The target is a DUF5071 domain-containing protein from Paenibacillus.

Target sequence: MNQELSALILRSKMDYERLEAVRMTDLCEIPEIIPHLLEWTQDLNWPVAIPIIEKLLAYPVFPIFTTQDGIWKDNVIQYYIRELSLEYKTAFTEELVRIVENPTDDEIDDEVVKSAASALEEINQFLLS

Starting minibinder sequence: PRASYRALRRASNRVRLDLPRLARAHGRESASLAEIVRAVDAEVPDWSREDKTIVVIMNIFGI

Predicted starting complex, target first:
């Protein structure tokens, strides 16, 4: 593993030292860190989760909707996608439509469909304005 | 029967969505116990006292 990359991977949900290193890093210079950072958004109770999401708001990120964890998907929709600027938010329109029209079992069970529909409604209101 | 672990996790994460922002708006690093309790009551109003307490503990301790 690249040593610069490994120095930015948080060692625990309370690794504030590496969280600060991430905050000080331009993630465009090391985009390989982004999938590792997304792992910390699984549970918003984890102290590093929300600061990591806030850092990611400035960057395009790959969808995590390949996971089978609807709670994780809901966290991404509710605390990340809905907080993005319109330019970045609209990039998720196709995946949000997929969730509403053809949800997976975890998306049904964890009530992700409702959150995806609300996010789509928000995007549509921006486009009509 | 008790709420399942997954139901507890879902509720706790939903409660967590707004609490850090509210705390920061009032100049604090974390939500108060009273704010957490009210948010849990609002999220799962029909849950038992024991299950609500577990969600509060999950929020306080980051678990």
């Amino acid at each position: 593993m690249n040593q610069e990359l490994s120095a930015l991977i948080l060692r625990s949900k309370m690794d504030y030292e590496r969280l600060e290193a991430v905050r000080m890093t331009d993630l465009c210079e090391i985009p390989e860190i982004i999938p590792h950072l997304l792992e910390w958004t699984q549970d918003l109770n984890w102290p590093v989760a929300i600061p990591i999401i806030e850092k990611l708001l400035a960057y395009p990120v790959f969808p995590i909707f390949t996971t089978q964890d609807g709670i994780w998907k809901d966290n991404v929709i509710q605390y990340y996608i809905r907080e993005l600027s319109l330019e970045y938010k609209t990039a998720f329109t196709e995946e949000l439509v997929r969730i509403v029209e053809n949800p997976t079992d975890d998306e049904i069970d964890d009530e992700v469909v409702k959150s995806a529909a609300s996010a789509l409604e928000e995007i549509n209101q921006f486009l009509l304005s | 029967p008790r709420a399942s672990y997954r139901a507890l996790r879902r509720a706790s994460n939903r409660v967590r969505l707004d609490l850090p922002r509210l705390a920061r708006a009032h100049g604090r690093e974390s939500a108060s116990l009273a704010e957490i309790v009210r948010a849990v009551d609002a999220e799962v109003p029909d849950w038992s006292r024991e299950d609500k307490t577990i969600v509060v503990i999950m929020n306080i301790f980051g678990i």

Every structure here is computed, and every effect on binding is judged from those predictions rather than measured.

## Step 1: Gly62Asp

We begin with Gly62Asp, in the loop at the binder's C-terminal end, where the glycine backbone hydrogen bonds to the target's Lys13. With this edit, the model suggests, the binder may well bind the target less avidly.

The variant has no confidently predicted pose, so we have no new contacts to inspect. Perhaps an added negative charge is unwelcome near such an acidic site. The starting design remains our template, the best design so far and the one each step builds on.

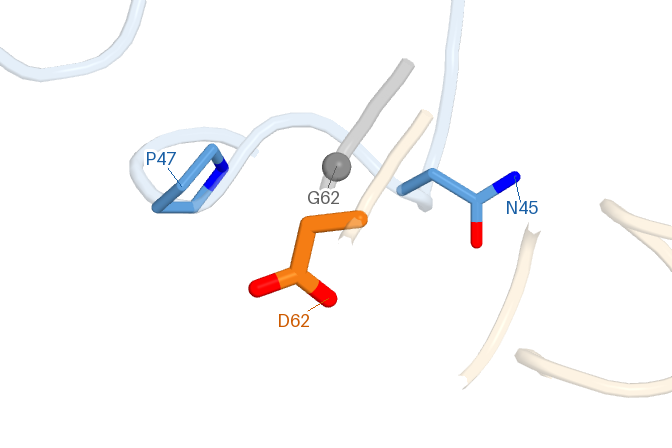
Gly62Asp near the target's Asn45 and Pro47, with the old side chain in gray, the new one in orange and target residues in blue. Dashes in these pictures mark polar contacts in a single prediction; the discussion ignores those that don't recur across predictions.

## Step 2: Pro20Trp + Gly62Thr

Next comes Pro20Trp + Gly62Thr. Pro20, in the binder's first helix, only grazes the target's Ile50, while Gly62 has its backbone bond to Lys13. In this model, the pair appears to leave the binder no better or worse at binding.

Trp20 spreads across the target's Ile50, Leu57, Tyr79 and Glu83 and hydrogen bonds to Glu54. But Thr62 loses the Lys13 bond, and the binder's Arg16 and Leu17 each give up an interaction with the target's Leu44. Gains and losses may cancel, and we keep neither edit.

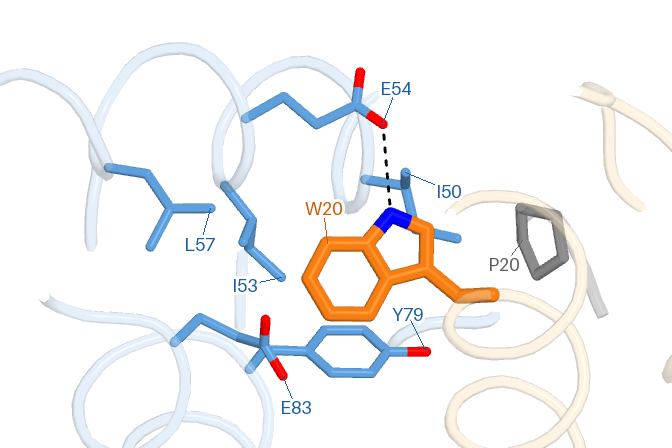
Pro20Trp with the target's Ile50, Ile53, Glu54, Leu57, Tyr79 and Glu83.

## Step 3: Asn13Arg

Now we try Asn13Arg, in the first helix. The binder's Asn13 hydrogen bonds to the target's Asp43, Asn75 and Leu44 backbone, and lies against Asp43 and Ile71. The likely effect of the edit, as computed, is that binding gets weaker.

No reliable pose emerges. A short amide can both donate and accept hydrogen bonds in a tight space, and arginine is probably too long to stand in for it. Asn13 stays.

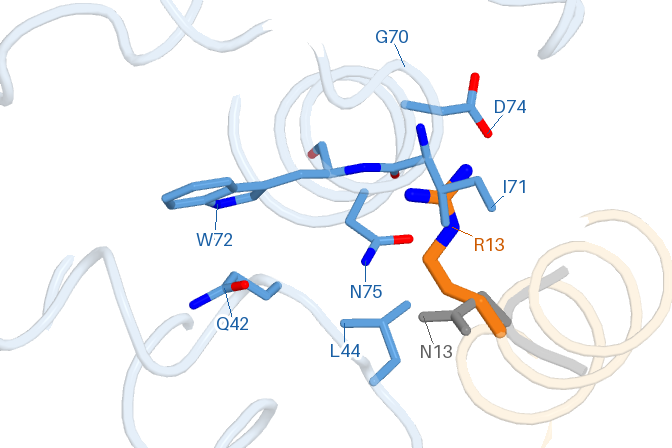
Asn13Arg laid onto the earlier design's pose, with the target's Gln42, Leu44, Gly70, Ile71, Trp72, Asp74 and Asn75.

## Step 4: Leu17Met

One turn along, Leu17Met replaces a leucine that nestles against the target's Leu44, Gln78 and Tyr79. Judged against the template, it confers essentially no change in predicted binding.

Met17 keeps those partners and also reaches Asn75. A flexible hydrophobic chain seems to fill this spot about as well as leucine does, so the template is unchanged.

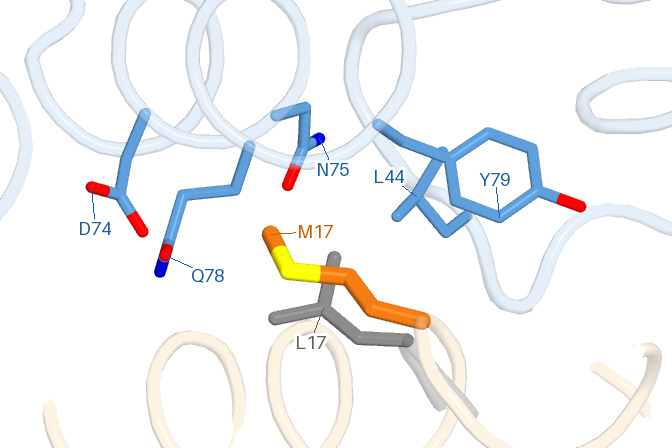
Leu17Met with the target's Leu44, Asp74, Asn75, Gln78 and Tyr79.

## Step 5: Arg16Met + Ala23Arg + Asn59Val + Gly62His

The change here is Arg16Met + Ala23Arg + Asn59Val + Gly62His. Arg16 rests on the target's Leu44 and bonds to its backbone, and Ala23 has no lasting contact. Asn59, in the third helix, brushes the target's Asn45, and Gly62 bonds to Lys13. The predicted effect on the binder's hold: tighter.

Met16 lies against Leu44 and Asn45. Arg23 reaches Ile50 and Tyr79, hydrogen bonding to the latter, while Val59 still only skims Asn45. His62 retains the Lys13 bond, adds one to the Asn45 backbone and leans on Pro47. The broader footprint may explain the gain, though we cannot credit any single edit. All four enter the template.

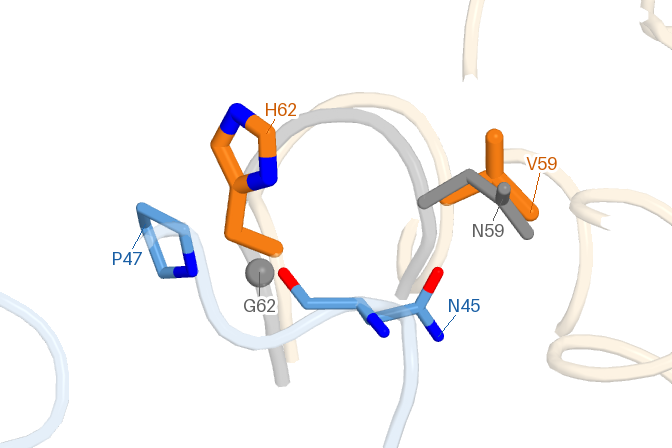
Gly62His and Asn59Val beside the target's Asn45 and Pro47.

## Step 6: His62Ser

His62Ser swaps out that histidine, which touches the target's Lys13, Asn45 and Pro47. It would seem that the edit leaves predicted affinity about where it was.

Ser62 makes the same hydrogen bonds and still meets Pro47. The imidazole ring therefore looks dispensable, since a small polar residue can do the job. We continue with His62.

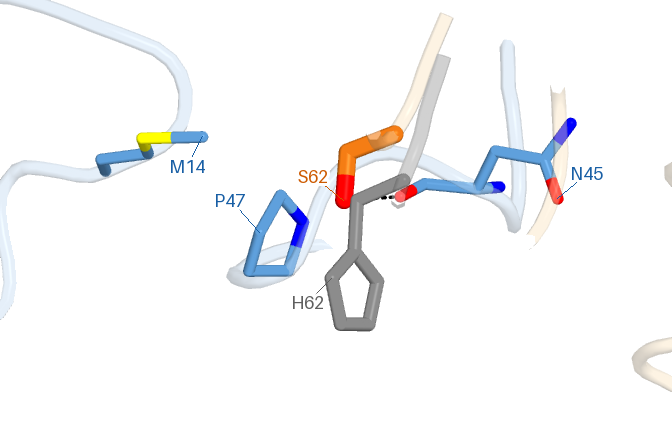
His62Ser with the target's Met14, Asn45 and Pro47.

## Step 7: Arg14Lys

We return to the first helix for Arg14Lys. Arg14 forms salt bridges with the target's Asp74 and Glu111 and bonds to the backbone of Asp110 and Glu111. With lysine here, the modelled binder may well bind much as before.

Lys14 holds on to Asp74 and the Asp110 backbone but lets go of Glu111, which now has the binder's Glu43, a like charge, nearby. That this costs so little suggests that positive charge matters more than arginine's full set of bonds. The template keeps Arg14.

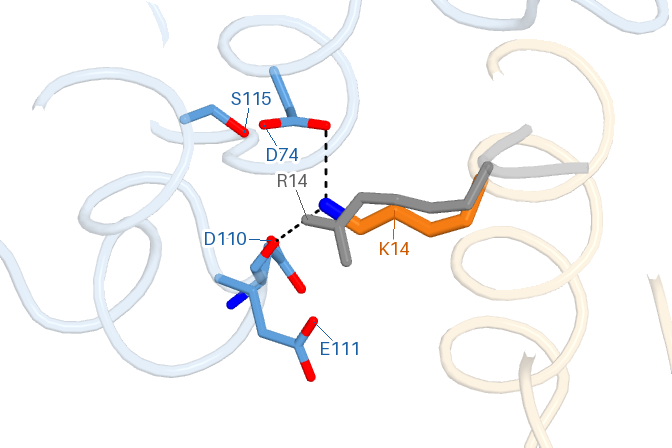
Arg14Lys with the target's Asp74, Asp110, Glu111 and Ser115.

## Step 8: Arg9Met + Asn13Met + Met16Ala + Leu17Tyr

Arg9Met + Asn13Met + Met16Ala + Leu17Tyr alters a whole stretch of that helix. Arg9 pairs with the target's Asp43 and Asp69, bonds to the Gln42 backbone and lies on Ile71. Asn13 has its hydrogen bond network, and Met16 and Leu17 both meet Leu44. In this model, the combination appears to leave the binder far worse at binding.

The prediction cannot place the variant with confidence. Methionine cannot reproduce the hydrogen bonds of Asn13, which makes that edit a suspect, but any of the four could contribute. None is kept.

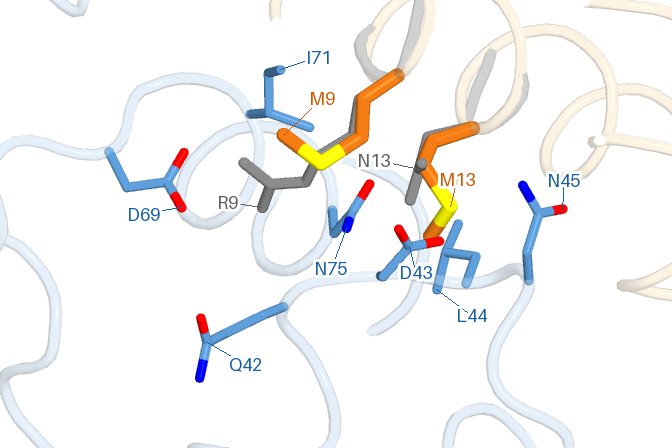
Asn13Met and Arg9Met laid onto the earlier design's pose, with the target's Gln42, Asp43, Leu44, Asn45, Asp69, Ile71 and Asn75.

## Step 9: Leu17Ile

Leu17Ile moves the branch point of the side chain that sits against the target's Leu44, Gln78 and Tyr79. The likely effect is that modelled binding gets stronger.

Ile17 touches the very same residues, so the contacts alone don't explain the gain. Branching closer to the backbone may give a snugger fit than leucine or methionine achieves. Ile17 joins the template.

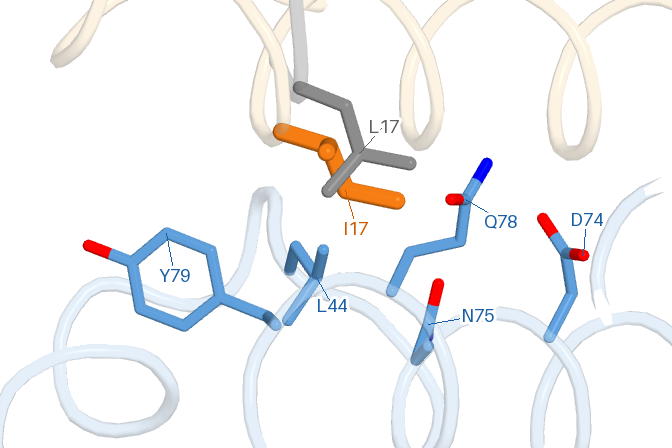
Leu17Ile with the target's Leu44, Asp74, Asn75, Gln78 and Tyr79.

## Step 10: Arg6Ile + Ser12Tyr

Now consider Arg6Ile + Ser12Tyr. Arg6, early in the first helix, forms salt bridges with the target's Asp69 and Asp110 and rests on Ile71, while Ser12 hydrogen bonds to Asn45. Judged against the template, the pair confers greatly diminished binding in the prediction.

We get no dependable pose. Isoleucine cannot pair with the aspartates, and tyrosine may be too bulky beside Asn45. Either could be responsible, and we drop both.

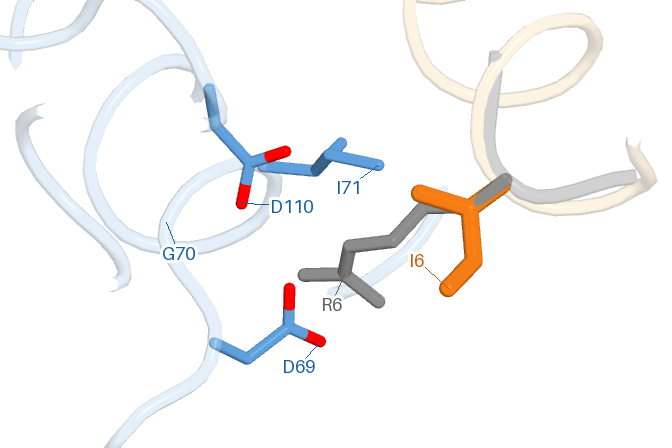
Arg6Ile laid onto the earlier design's pose, with the target's Asp69, Gly70, Ile71 and Asp110.

## Step 11: Ser12Ala + Asp18Ala

Our next change is Ser12Ala + Asp18Ala. Ser12 has its bond to the target's Asn45, and Asp18, in the same helix, makes no steady contact. The computed effect on the binder's hold: tighter.

Neither alanine keeps in touch with the target, but the backbone of the binder's Met58 now hydrogen bonds to Asn45. Alanine favors helices, and removing Asp18 lessens the negative charge approaching an acidic site. Either effect may help, and we cannot separate the edits. Both are carried forward.

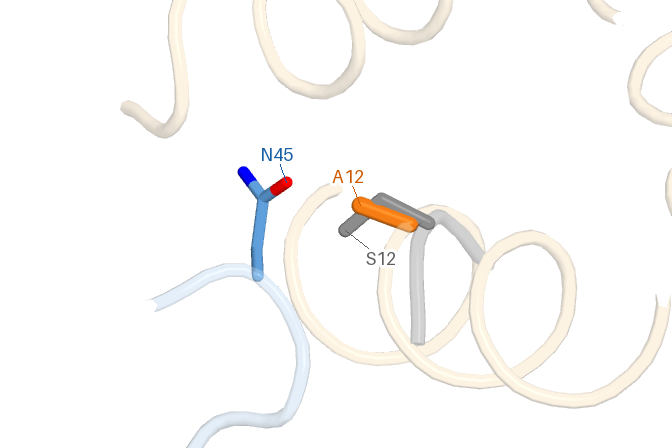
Ser12Ala beside the target's Asn45.

## Step 12: Arg9Tyr

Arg9Tyr puts an aromatic ring in place of the arginine that engages the target's Gln42, Asp43, Asp69 and Ile71. It would seem that computed affinity stays roughly where it was.

Tyr9 gives up the salt bridges, yet still bonds to the Gln42 backbone and lies against Asp43 and Ile71. Ring packing plausibly makes up for the lost charge. We stay with Arg9.

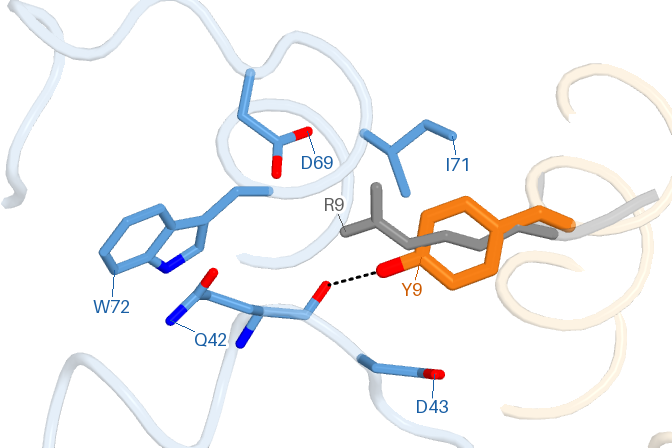
Arg9Tyr with the target's Gln42, Asp43, Asp69, Ile71 and Trp72.

## Step 13: Ile17Leu

Ile17Leu restores the original residue. In the present template, Ile17 contacts the target's Leu44 and Gln78. With leucine back, the predicted complex may well hold together less firmly.

Leu17 touches Tyr79 as well, but the binder's Asn13 no longer packs against the target's Asn75. Perhaps the shape of residue 17 influences how closely its neighbor can settle. The result agrees with step 9, and Ile17 stays.

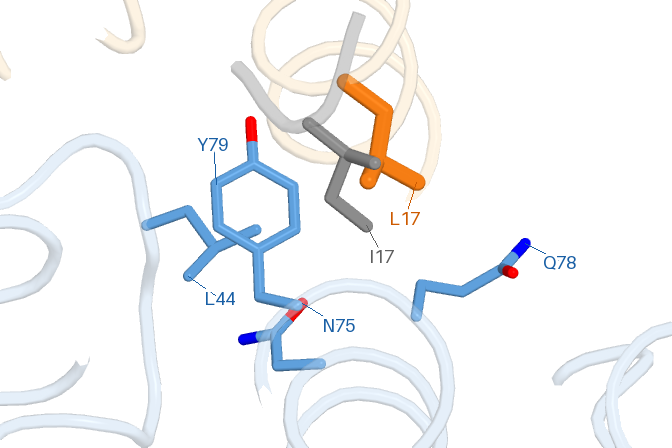
Ile17Leu with the target's Leu44, Asn75, Gln78 and Tyr79.

## Step 14: Ile17Leu + Met58Leu

Ile17Leu + Met58Leu combines that edit with one in the third helix. Ile17 meets the target's Leu44 and Gln78, and Met58 bonds through its backbone to Asn45. In this model, the pair appears to leave the binder worse at binding.

Leu58 preserves the backbone bond, Leu17 again adds Tyr79, and the binder's Asn13 again loses its packing on Asn75. Ile17Leu alone does the same, so it probably accounts for the decline. Neither edit is adopted.

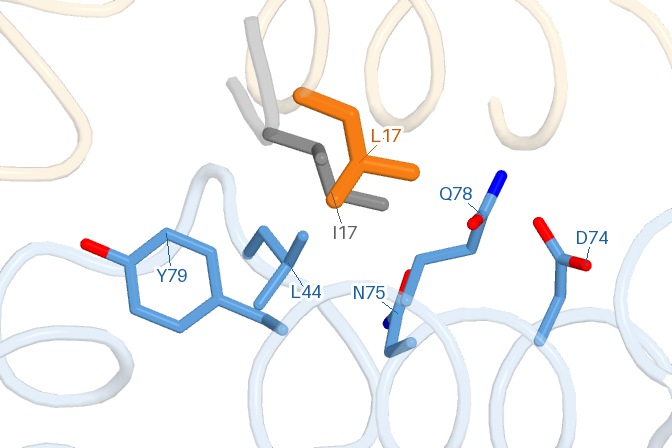
Ile17Leu with the target's Leu44, Asp74, Asn75, Gln78 and Tyr79.

## Step 15: Pro20Ala

Pro20Ala replaces the proline within the first helix, which by now rests on the target's Tyr79. The likely effect, according to the model, is that binding gets much stronger.

Ala20 touches both Ile50 and Tyr79. The binder's Arg21 now lies against Tyr79 and its Arg24 against Glu54, although His62 loses the Lys13 bond. Proline lacks the backbone NH that a helix needs, so alanine may let this segment settle better on the target. Tryptophan also removed the proline, without a gain, but it is much bulkier and came with a second edit. Ala20 goes into the template.

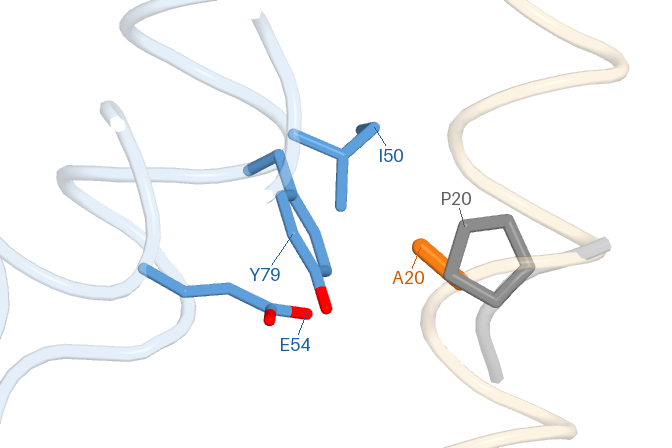
Pro20Ala with the target's Ile50, Glu54 and Tyr79.

## Step 16: Arg10Asn

Arg10Asn shortens and neutralizes a side chain that lies on the target's Ile71 and Asp110 and forms a salt bridge with the latter. Judged against the template, it confers diminished predicted binding.

Asn10 still meets Ile71 and bonds to the Asp110 backbone, but the salt bridge is gone, and the binder's Arg14 loses its own bond to that backbone. This acidic spot seems to need reach and positive charge, so Arg10 remains.

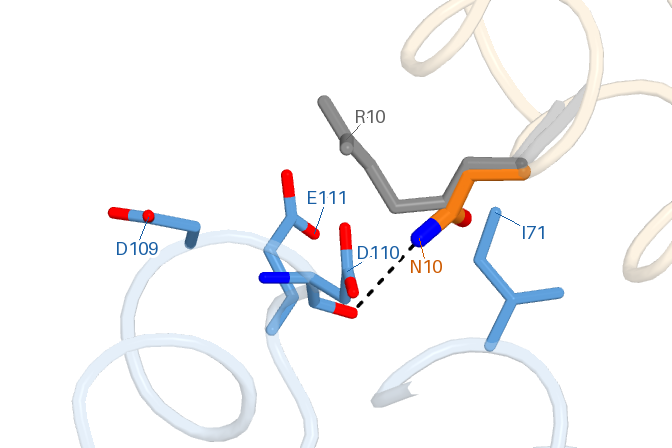
Arg10Asn with the target's Ile71, Asp109, Asp110 and Glu111.

## Step 17: Met16Arg

The change this time is Met16Arg, which undoes one edit from step 5. Met16 lies across the target's Leu44 and Asn45. The modelled effect on the binder's hold: neither tighter nor looser.

Arg16 rests on Leu44 and Ile50 and hydrogen bonds to Asn45. Both residues offer a long aliphatic stretch, which may be all that Leu44 requires. The template retains Met16.

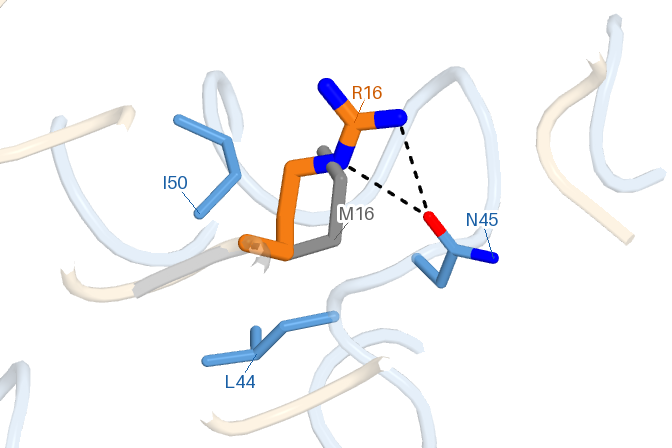
Met16Arg with the target's Leu44, Asn45 and Ile50.

## Step 18: Asn13Arg

We revisit Asn13Arg on the current template. The binder's Asn13 bonds to the target's Asp43, Asn75 and Leu44 backbone, and fits against Asp43, Ile71 and Asn75. It would seem that the edit leaves predicted affinity far lower.

Once more there is no trustworthy pose. Even with acidic residues close by, arginine apparently cannot replace the compact amide, and Asn13 stays.

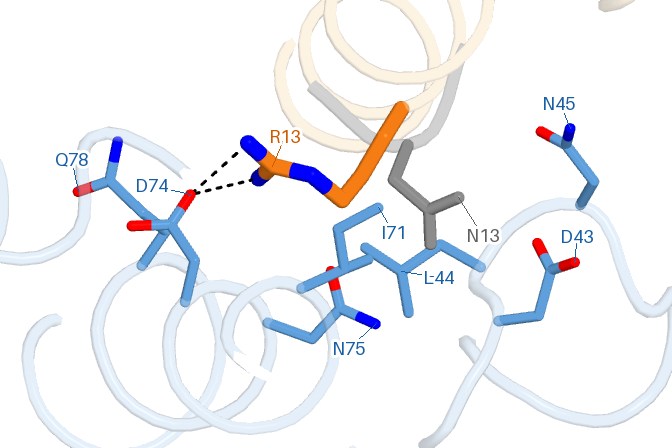
Asn13Arg with the target's Asp43, Leu44, Asn45, Ile71, Asp74, Asn75 and Gln78.

## What the predictions favor

The best design overall is the template from step 15, carrying Ser12Ala + Arg16Met + Leu17Ile + Asp18Ala + Pro20Ala + Ala23Arg + Asn59Val + Gly62His. Its interface is confidently modelled, and it is predicted to bind far better than the starting design.

Its sequence: PRASYRALRRAANRVMIALARLRRAHGRESASLAEIVRAVDAEVPDWSREDKTIVVIMVIFHI

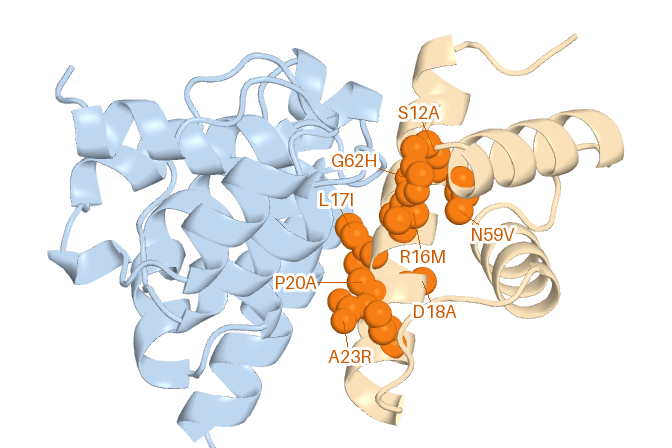
The whole final complex, with the target in pale blue, the binder in pale orange and the side chains that differ from the start as orange spheres.

So what does this target want? The predictions favor a helix that presents positive charge to its acidic residues. The binder's Arg6, Arg9, Arg10 and Arg14 face the target's Asp43, Asp69, Asp74, Asp110 and Glu111, while Arg21, Arg23 and Arg24 serve Glu54 and Glu83. Tyrosine is tolerated at position 9 and lysine at 14.

At the center, they favor asparagine at binder position 13, a long side chain at 16 and isoleucine at 17, all gathered around the target's Leu44. Alanine suits position 20, against Ile50 and Tyr79, and alanines at 12 and 18 help as a pair. The binder's Met58, His62 and Ile63 hydrogen bond to the target's Asn45, with serine serving equally well at 62.

The predictions argue against arginine at 13, asparagine at 10, leucine at 17, proline at 20 and aspartate at 62. Be wary, too, of losing Arg6 or adding bulk at 12, although those edits were only tested together.